The binder covered a broad patch on a bacterial BspA family leucine-rich repeat surface protein. The patch ran from an acidic edge near the N-terminus across a series of loops bearing tyrosines, histidines and charged residues.

Target sequence: MSKYKYTPKTKKELIELIEDESIYLGDIDTKYITDMSYLFAGCTRKDFSGIETWNTSNVENMSHMFANCEFFNQDISGWDVGNVVVMVSMFYNCTAFNQPLGDWDVSNVVDMKGMFHKCTSFNQNISKWNTSNVEDMAYMFWGCQAFNQDISSWNINCVEIIEDMLENCPIDNSNKPKNLKKLSV

Starting binder: MSSKATKKKNKIIREAYDILEDALDKDLDDEEFEEVKEEIEDLFEKNIKNFPELDKYLNKILEYFRDVVKWDQPRRRRRRRGGGGRRRRRY

The predicted pose of the binder on its target:
């Protein structure tokens, strides 16, 4: 028996549920959803409780998912992101966001462009991320005014676009990826 | 704000991001992107009387629109010039 009240089969059905802010997000079983792109983009919602219980195991696209969600700061460390391919602008301008993501399996992600752009509170340990398939990290930490975690061990061999990845970010040089100079020419 | 008014406001904001998403899936030039920007502005302006707080959200989406258009320019230029075989991603 399902413990959830709602089991949307499509992104459109999921959108209809989340637009009704009287619906508790924890009552939604997202197991059939493969595309969560733009799902909360521009959303004025202040309460994301229950979203931590979402089944994200079949999701392939999380691009722009929380773009401009200035109040978003829910613990999503338990999400299974192992099938996600794109995280472009996922937390763009999420100025309150500072939750642990270090245990995420990002090994299938190809595009992280702008993922934490202007996440002014974000400072979580993501040193263990397997970035070996990432091709674009442009603007990824642009304006992350609190970020200073060790990403020196990241494999950036496939990265082709890295423009302004760490612009306006106080990260120590010793914590930056080792081959960053070659890409910034 | 009532539940009904909140749903209306949320639908206006979502429509604006739908317009942005659709535009980014296309191979638009700078003039065409300016027309998309104007469409978003018009959507908000016709509703701002009923929802004055939309002015704040318009500024957020316009800043975002400017950033994502700027970020996509190098890849779109390469595809238009026929340089790479790399597929453009829909984001």
């Amino acid at each position: 028996m399902s413990k959830y009240k709602y089991t949307p089969k499509t992104k459109k059905e999921l959108i209809e549920l989340i637009e009704d802010e009287s619906i508790y997000l924890g009552d939604i079983d997202t197991k059939y959803i493969t595309d969560m792109s733009y799902l909360f983009a521009g959303c004025t919602r202040k309460d994301f409780s229950g979203i931590e219980t979402w089944n994200t195991s079949n999701v392939e696209n999380m691009s722009h998912m929380f773009a401009n969600c200035e109040f978003f700061n829910q613990d999503i460390s338990g999400w299974d992101v192992g099938n996600v391919v794109v995280m472009v602008s996922m937390f763009y301008n999420c100025t309150a966001f500072n939750q642990p993501l270090g245990d995420w399996d990002v090994s299938n992600v190809v595009d992280m462009k702008g993922m934490f752009h202007k996440c002014t509170s974000f400072n979580q340990n993501i040193s263990k991320w397997n970035t070996s398939n990432v091709e674009d990290m442009a603007y990824m930490f642009w304006g992350c005014q609190a970020f200073n975690q060790d990403i020196s061990s990241w494999n950036i061999n496939c990265v082709e676009i890295i423009e302004d990845m760490l612009e306006n970010c106080p990260i120590d040089n010793s914590n930056k990826p080792k081959n960053l100079k070659k890409l910034s020419v | 704000m009532s539940s009904k008014a909140t749903k209306k406001k949320n639908k206006i904001i979502r429509e604006a991001y739908d317009i942005l998403e659709d535009a980014l899936d296309k191979d638009l030039d700078d003039e065409e992107f300016e027309e998309v920007k104007e469409e978003i502005e018009d959507l908000f302006e016709k509703n701002i009387k009923n929802f004055p707080e939309l002015d704040k959200y318009l500024n957020k989406i316009l800043e975002y629109f400017r950033d994502v258009v700027k970020w996509d320019q190098p890849r779109r230029r390469r595809r238009r010039r026929g340089g790479g075989g790399r597929r453009r991603r829909r984001y």

All structures and binding effects here were computed, not measured, and may be mistaken.

The binder lay on this patch with helices 1 and 3. Every mutation below was in the binder, and each variant was built on and compared with the incumbent, the best design up to that point.

## Variant 1: K7R+R75Q

K7, on helix 1, grazed target E19 and D20, while R75, on helix 3, grazed target D136 and I161. Predicted affinity was essentially unchanged. R7 formed a salt bridge with target D20, and Q75 only brushed target I161. An exposed ion pair competes with water, which may explain the lack of gain.

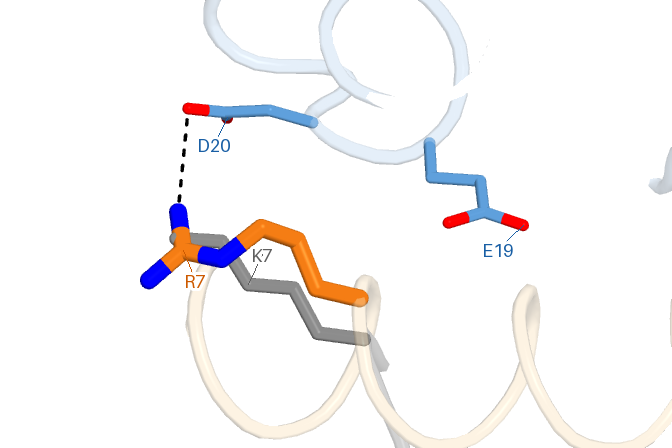
K7R beside target E19 and D20, with the old side chain in gray, the new one in orange and target residues in blue. The close-ups each come from a single predicted structure, whose polar contacts are dashed; the discussion ignores those that don't recur across predictions.

## Variant 2: R14K+Y17F+E21D+D72W

On helix 1, R14 lay against target I15, paired with E19 and hydrogen-bonded to the L39 backbone. Y17 rested on target A41 and G42 and hydrogen-bonded to N68. Binder E21 touched target Y38, and D72, on helix 3, skimmed target K113.

The variant ranked far lower, and no reliable binding mode emerged. Lysine has fewer hydrogen-bond donors than arginine and phenylalanine lacks tyrosine's hydroxyl, so conservative-looking swaps may have removed anchors, though no mutation could be blamed individually.

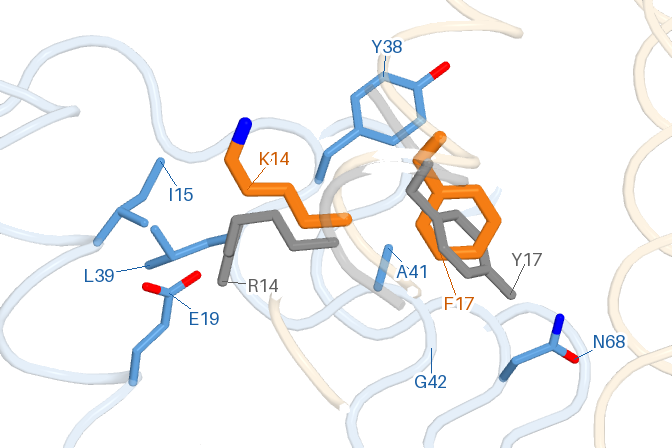
R14K and Y17F laid onto the earlier pose, near target I15, E19, L39, A41, G42 and N68.

## Variant 3: Y57F+R89P

Y57, on helix 3, leaned on target T44, and R89, in the tail, barely reached target E135. The ranking held steady. F57 kept the T44 contact, suggesting the hydroxyl was dispensable. P89 had no lasting partner, binder K7 gained a salt bridge with target D20, and binder Y91 left target V86.

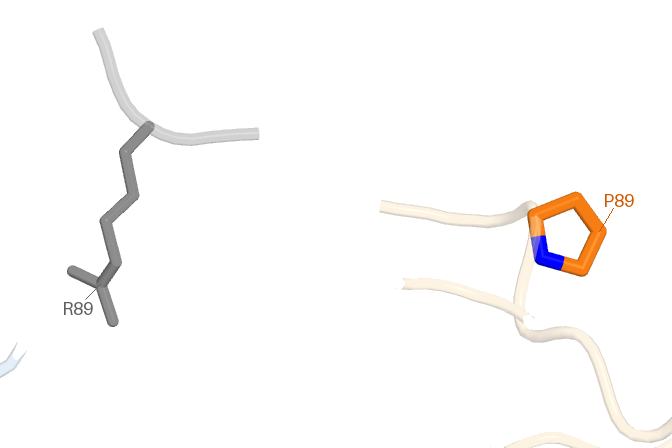
R89P with the old binder laid onto the new pose and no target residue close enough to draw.

## Variant 4: I13F+E21R

On helix 1, I13 sat over target G42 and E21 against target Y38. This was neither a better nor a poorer predicted binder. F13 rested on target T44 instead, and R21 kept Y38 despite approaching the like charge of target K11. Both positions appeared tolerant.

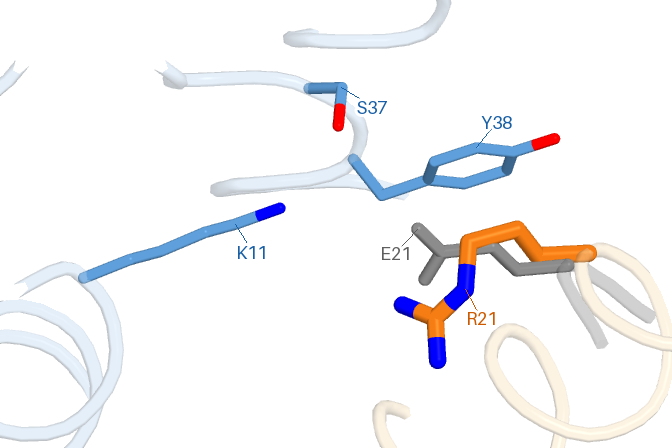
E21R near target K11, S37 and Y38.

## Variant 5: E21W+W71D+D72Y+R78I

Binder E21 touched target Y38. On helix 3, W71 spread across target Y92, K113, G114, H117 and Y139, D72 skimmed target K113, and R78 had no consistent partner.

Predicted affinity decreased, and the binder shifted on the target. D71 retained only target Y139. W21 covered target Y38 and A41, and Y72 hydrogen-bonded to target S89 and lay against K113 and Y139. These additions plausibly failed to offset trading a broad nonpolar side chain at 71 for a short, charged one.

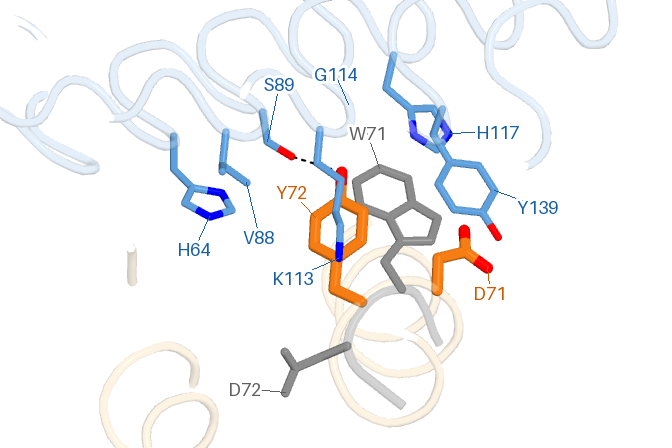
W71D and D72Y among target S89, K113, G114, H117 and Y139.

## Variant 6: K7R+K56M

K7 lightly touched target E19 and D20, and K56, on helix 3, paired with target E70. The variant ranked level with the incumbent. R7 again bridged to target D20, while M56 made no lasting contact. Either both bridges were worth little or the changes cancelled.

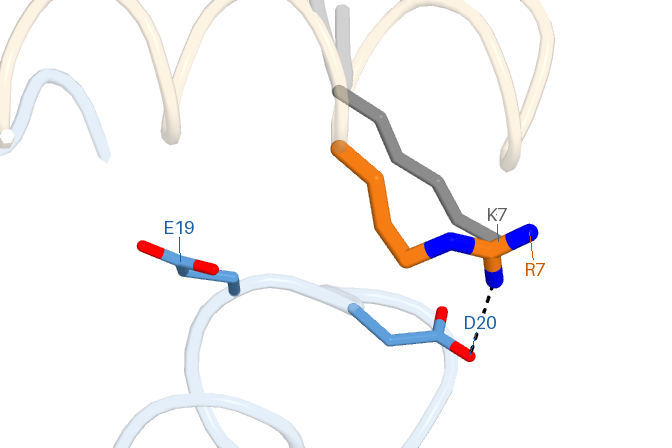
K7R next to target E19 and D20.

## Variant 7: K7N+R86K

K7 sat at the fringe of target E19 and D20, and R86, in the tail, had no regular partner. The pair was expected neither to help nor to hurt. N7 only brushed target E19, D20 and E21, and K86 stayed free, so a positive charge at 7 seemed unnecessary.

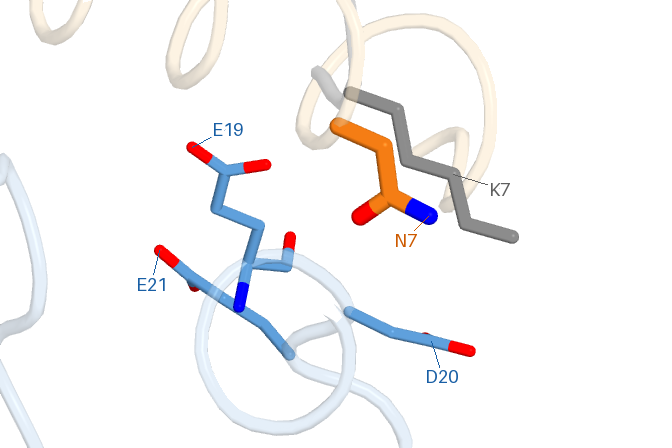
K7N alongside target E19, D20 and E21.

## Variant 8: E63W+R75F

On helix 3, E63 formed a salt bridge with target K118, and R75 grazed target D136 and I161. The result was a much poorer predicted binder that could not be docked with confidence. Since position 75 had accepted glutamine, replacing the acid at 63 with a bulky ring was the likelier cause, although it was not tested alone.

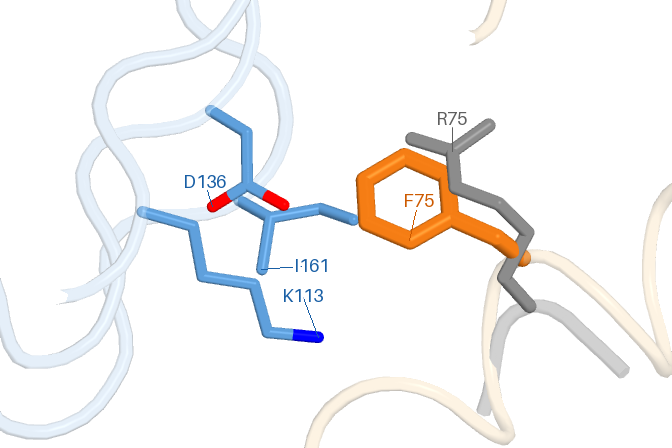
R75F near target K113, D136 and I161.

## Variant 9: K7I+P74V

K7 grazed target E19 and D20, while P74, in helix 3, made no sustained contact. Predicted affinity increased, and this variant became the incumbent.

I7 settled against target D20 and V74 against target E163, and binder R78 gained a hydrogen bond to the target E160 backbone. Proline lacks the amide hydrogen a helix needs, so removing it may have steadied this end of helix 3. Better packing at 7 could also have contributed.

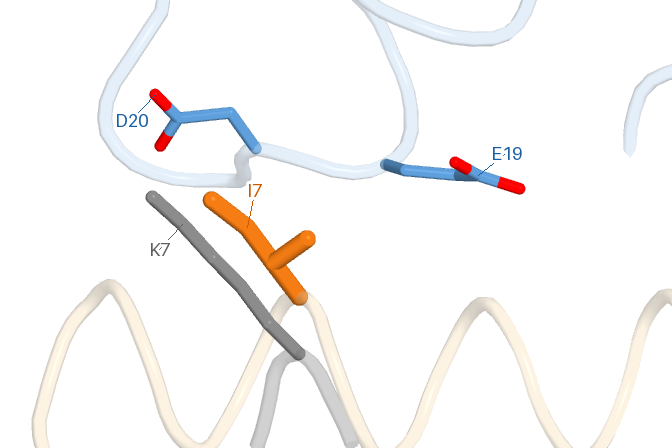
K7I beside target E19 and D20.

## Variant 10: T6Q+L20I+Y64F+W71M

On helix 1, T6 touched target E21 and L20 touched target Y38. On helix 3, Y64 hydrogen-bonded to target H64 amid A67, S89 and Y92, and W71 covered target Y92, K113, G114, H117 and Y139. The variant ranked higher, so all four mutations were carried forward.

Q6 added a hydrogen bond to the target E21 backbone, while I20 fell out of contact. F64 lost its hydrogen bond and target S89 but reached Y38, and M71 kept tryptophan's partners except Y92. Binder D67 and D72 gained salt bridges to target K118 and K113, respectively. Slimmer nonpolar side chains may have let helix 3 seat better, but the credit belonged to the set.

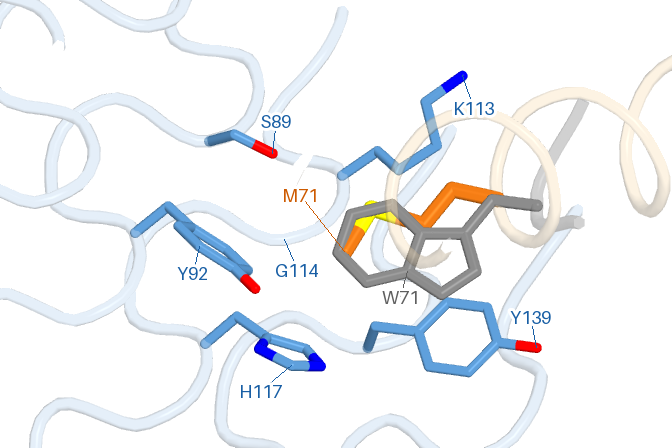
W71M among target Y92, K113, G114, H117 and Y139.

## Variant 11: K60F+R78V

On helix 3, K60 paired with target E70 and made a backbone hydrogen bond to target N68. R78 lay on target E160 and I161. Predicted affinity decreased sharply, and the binder's placement became uncertain. A rigid ring at 60 may have fitted badly among polar neighbors, though shortening residue 78 could also have mattered.

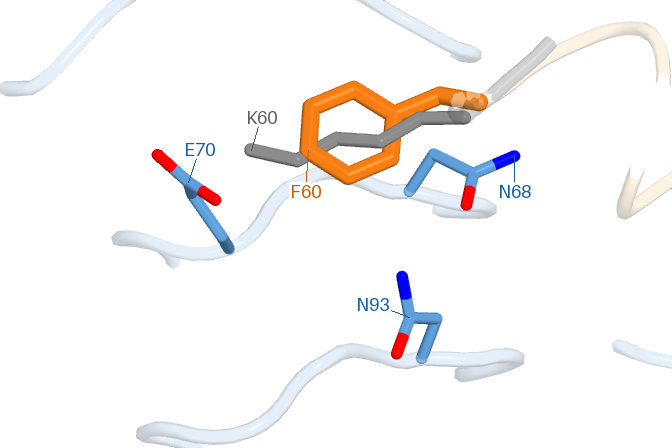
K60F near target N68, E70 and N93.

## Variant 12: R14H+E21Y+E63R+D72G

R14 engaged target I15, E19 and L39, and binder E21 touched target Y38. E63 and D72 paired with target K118 and K113, respectively. Together the mutations were expected to hurt.

H14 kept the same partners, with a hydrogen bond replacing the salt bridge, and Y21 touched target Y38 and H64. R63 put a positive charge beside target K118, and G72 barely reached K113. Poorer charge matching was a plausible cause, and glycine may also have loosened the helix.

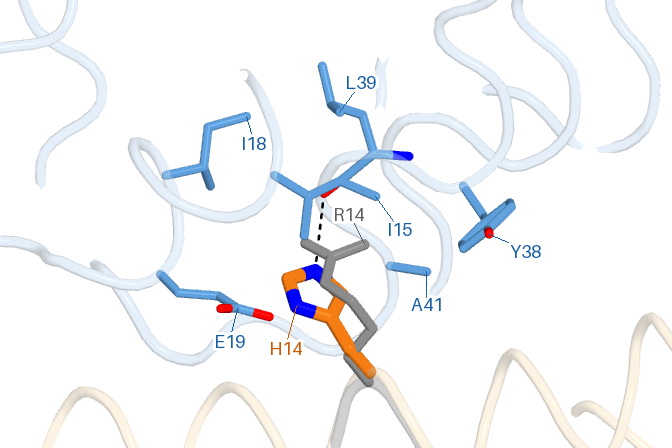
R14H surrounded by target I15, I18, E19, Y38 and L39.

## Variant 13: S3R+K60F

S3, early in helix 1, skimmed target D20 and S22, while K60 held target N68 and E70. This variant ranked far below the incumbent. R3 bridged to target D20, but F60 merely leaned on target E70, without the N68 hydrogen bond. Binder N10 and K11 also lost their bonds to target E21 and E19, respectively. Phenylalanine at 60 was again the suspect.

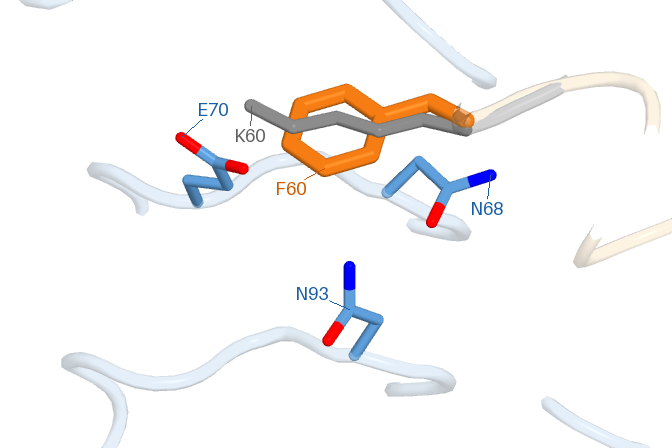
K60F beside target N68, E70 and N93.

## Variant 14: S2T+S3R+K60L+R75Y

S2 was free at the N-terminus, S3 skimmed target D20 and S22, and K60 held target N68 and E70. R75 paired with target D111 and touched I161, close to the like-charged K113. Predicted affinity stayed about the same.

R3 again bridged to target D20, Y75 kept I161, and binder D72 lost its bridge to target K113. L60 rested on target E70 and preserved the backbone hydrogen bond to N68. Because S3R was present here too, the earlier losses pointed more to the ring at 60 than to the missing charge.

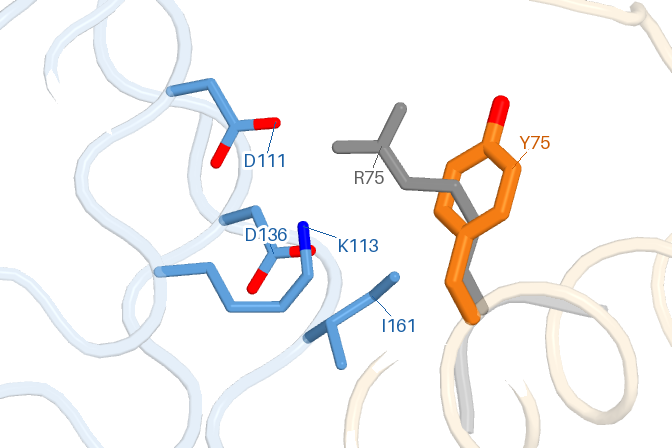
R75Y near target D111, K113, D136 and I161.

## Variant 15: E21A+F33Y+F44L+Y57Q

Binder E21 touched target Y38 and Y57 touched target T44, while F33 and F44, on helix 2, lay outside the interface. The ranking barely moved. A21 still reached target Y38, Q57 only grazed target G42 and T44, and the helix 2 positions stayed clear. Neither 21 nor 57 seemed to need a large side chain.

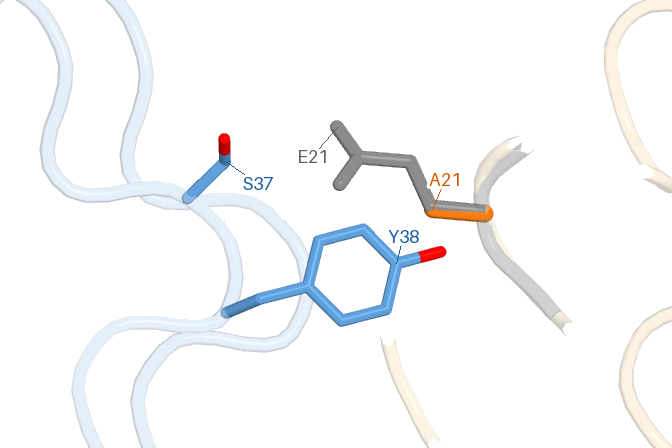
E21A next to target S37 and Y38.

## What the predictions favored

The best design was variant 10, carrying T6Q+K7I+L20I+Y64F+W71M+P74V. It ranked far above the start, with a confidently modelled interface.

Final binder: MSSKAQIKKNKIIREAYDIIEDALDKDLDDEEFEEVKEEIEDLFEKNIKNFPELDKYLNKILEFFRDVVKMDQVRRRRRRRGGGGRRRRRY

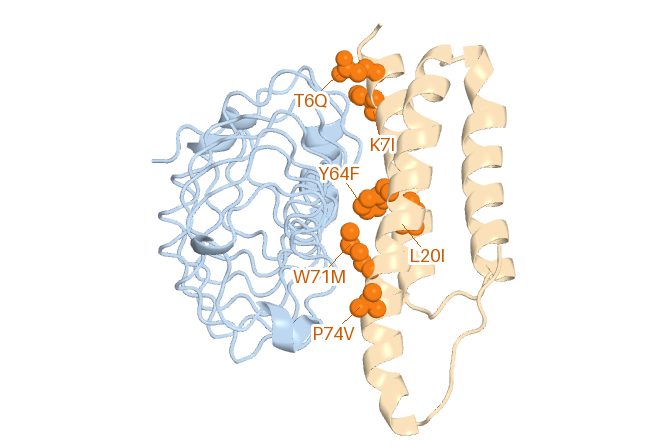
The final complex, with the target in pale blue, the binder in pale orange and side chains that differ from the start as orange spheres.

On helix 1, the predictions favored keeping R14 against target E19 and the L39 backbone, and Y17 across target Y38, A41, G42 and N68. Q6 and I7 suited the acidic edge, where extra salt bridges to target D20 brought no evident benefit. Binder positions 13, 21 and 57 were permissive.

On helix 3, they favored nonpolar F64 and M71 on the target's tyrosines and histidines, acids at 63, 67 and 72 facing target K118 and K113, and valine over proline at 74. Position 60 accepted lysine or leucine. Although mutations were always tested in groups, the predictions argued most clearly against phenylalanine at 60, and more tentatively against tryptophan or arginine at 63, aspartate at 71, and weakening the hydrogen bonding of 14 and 17.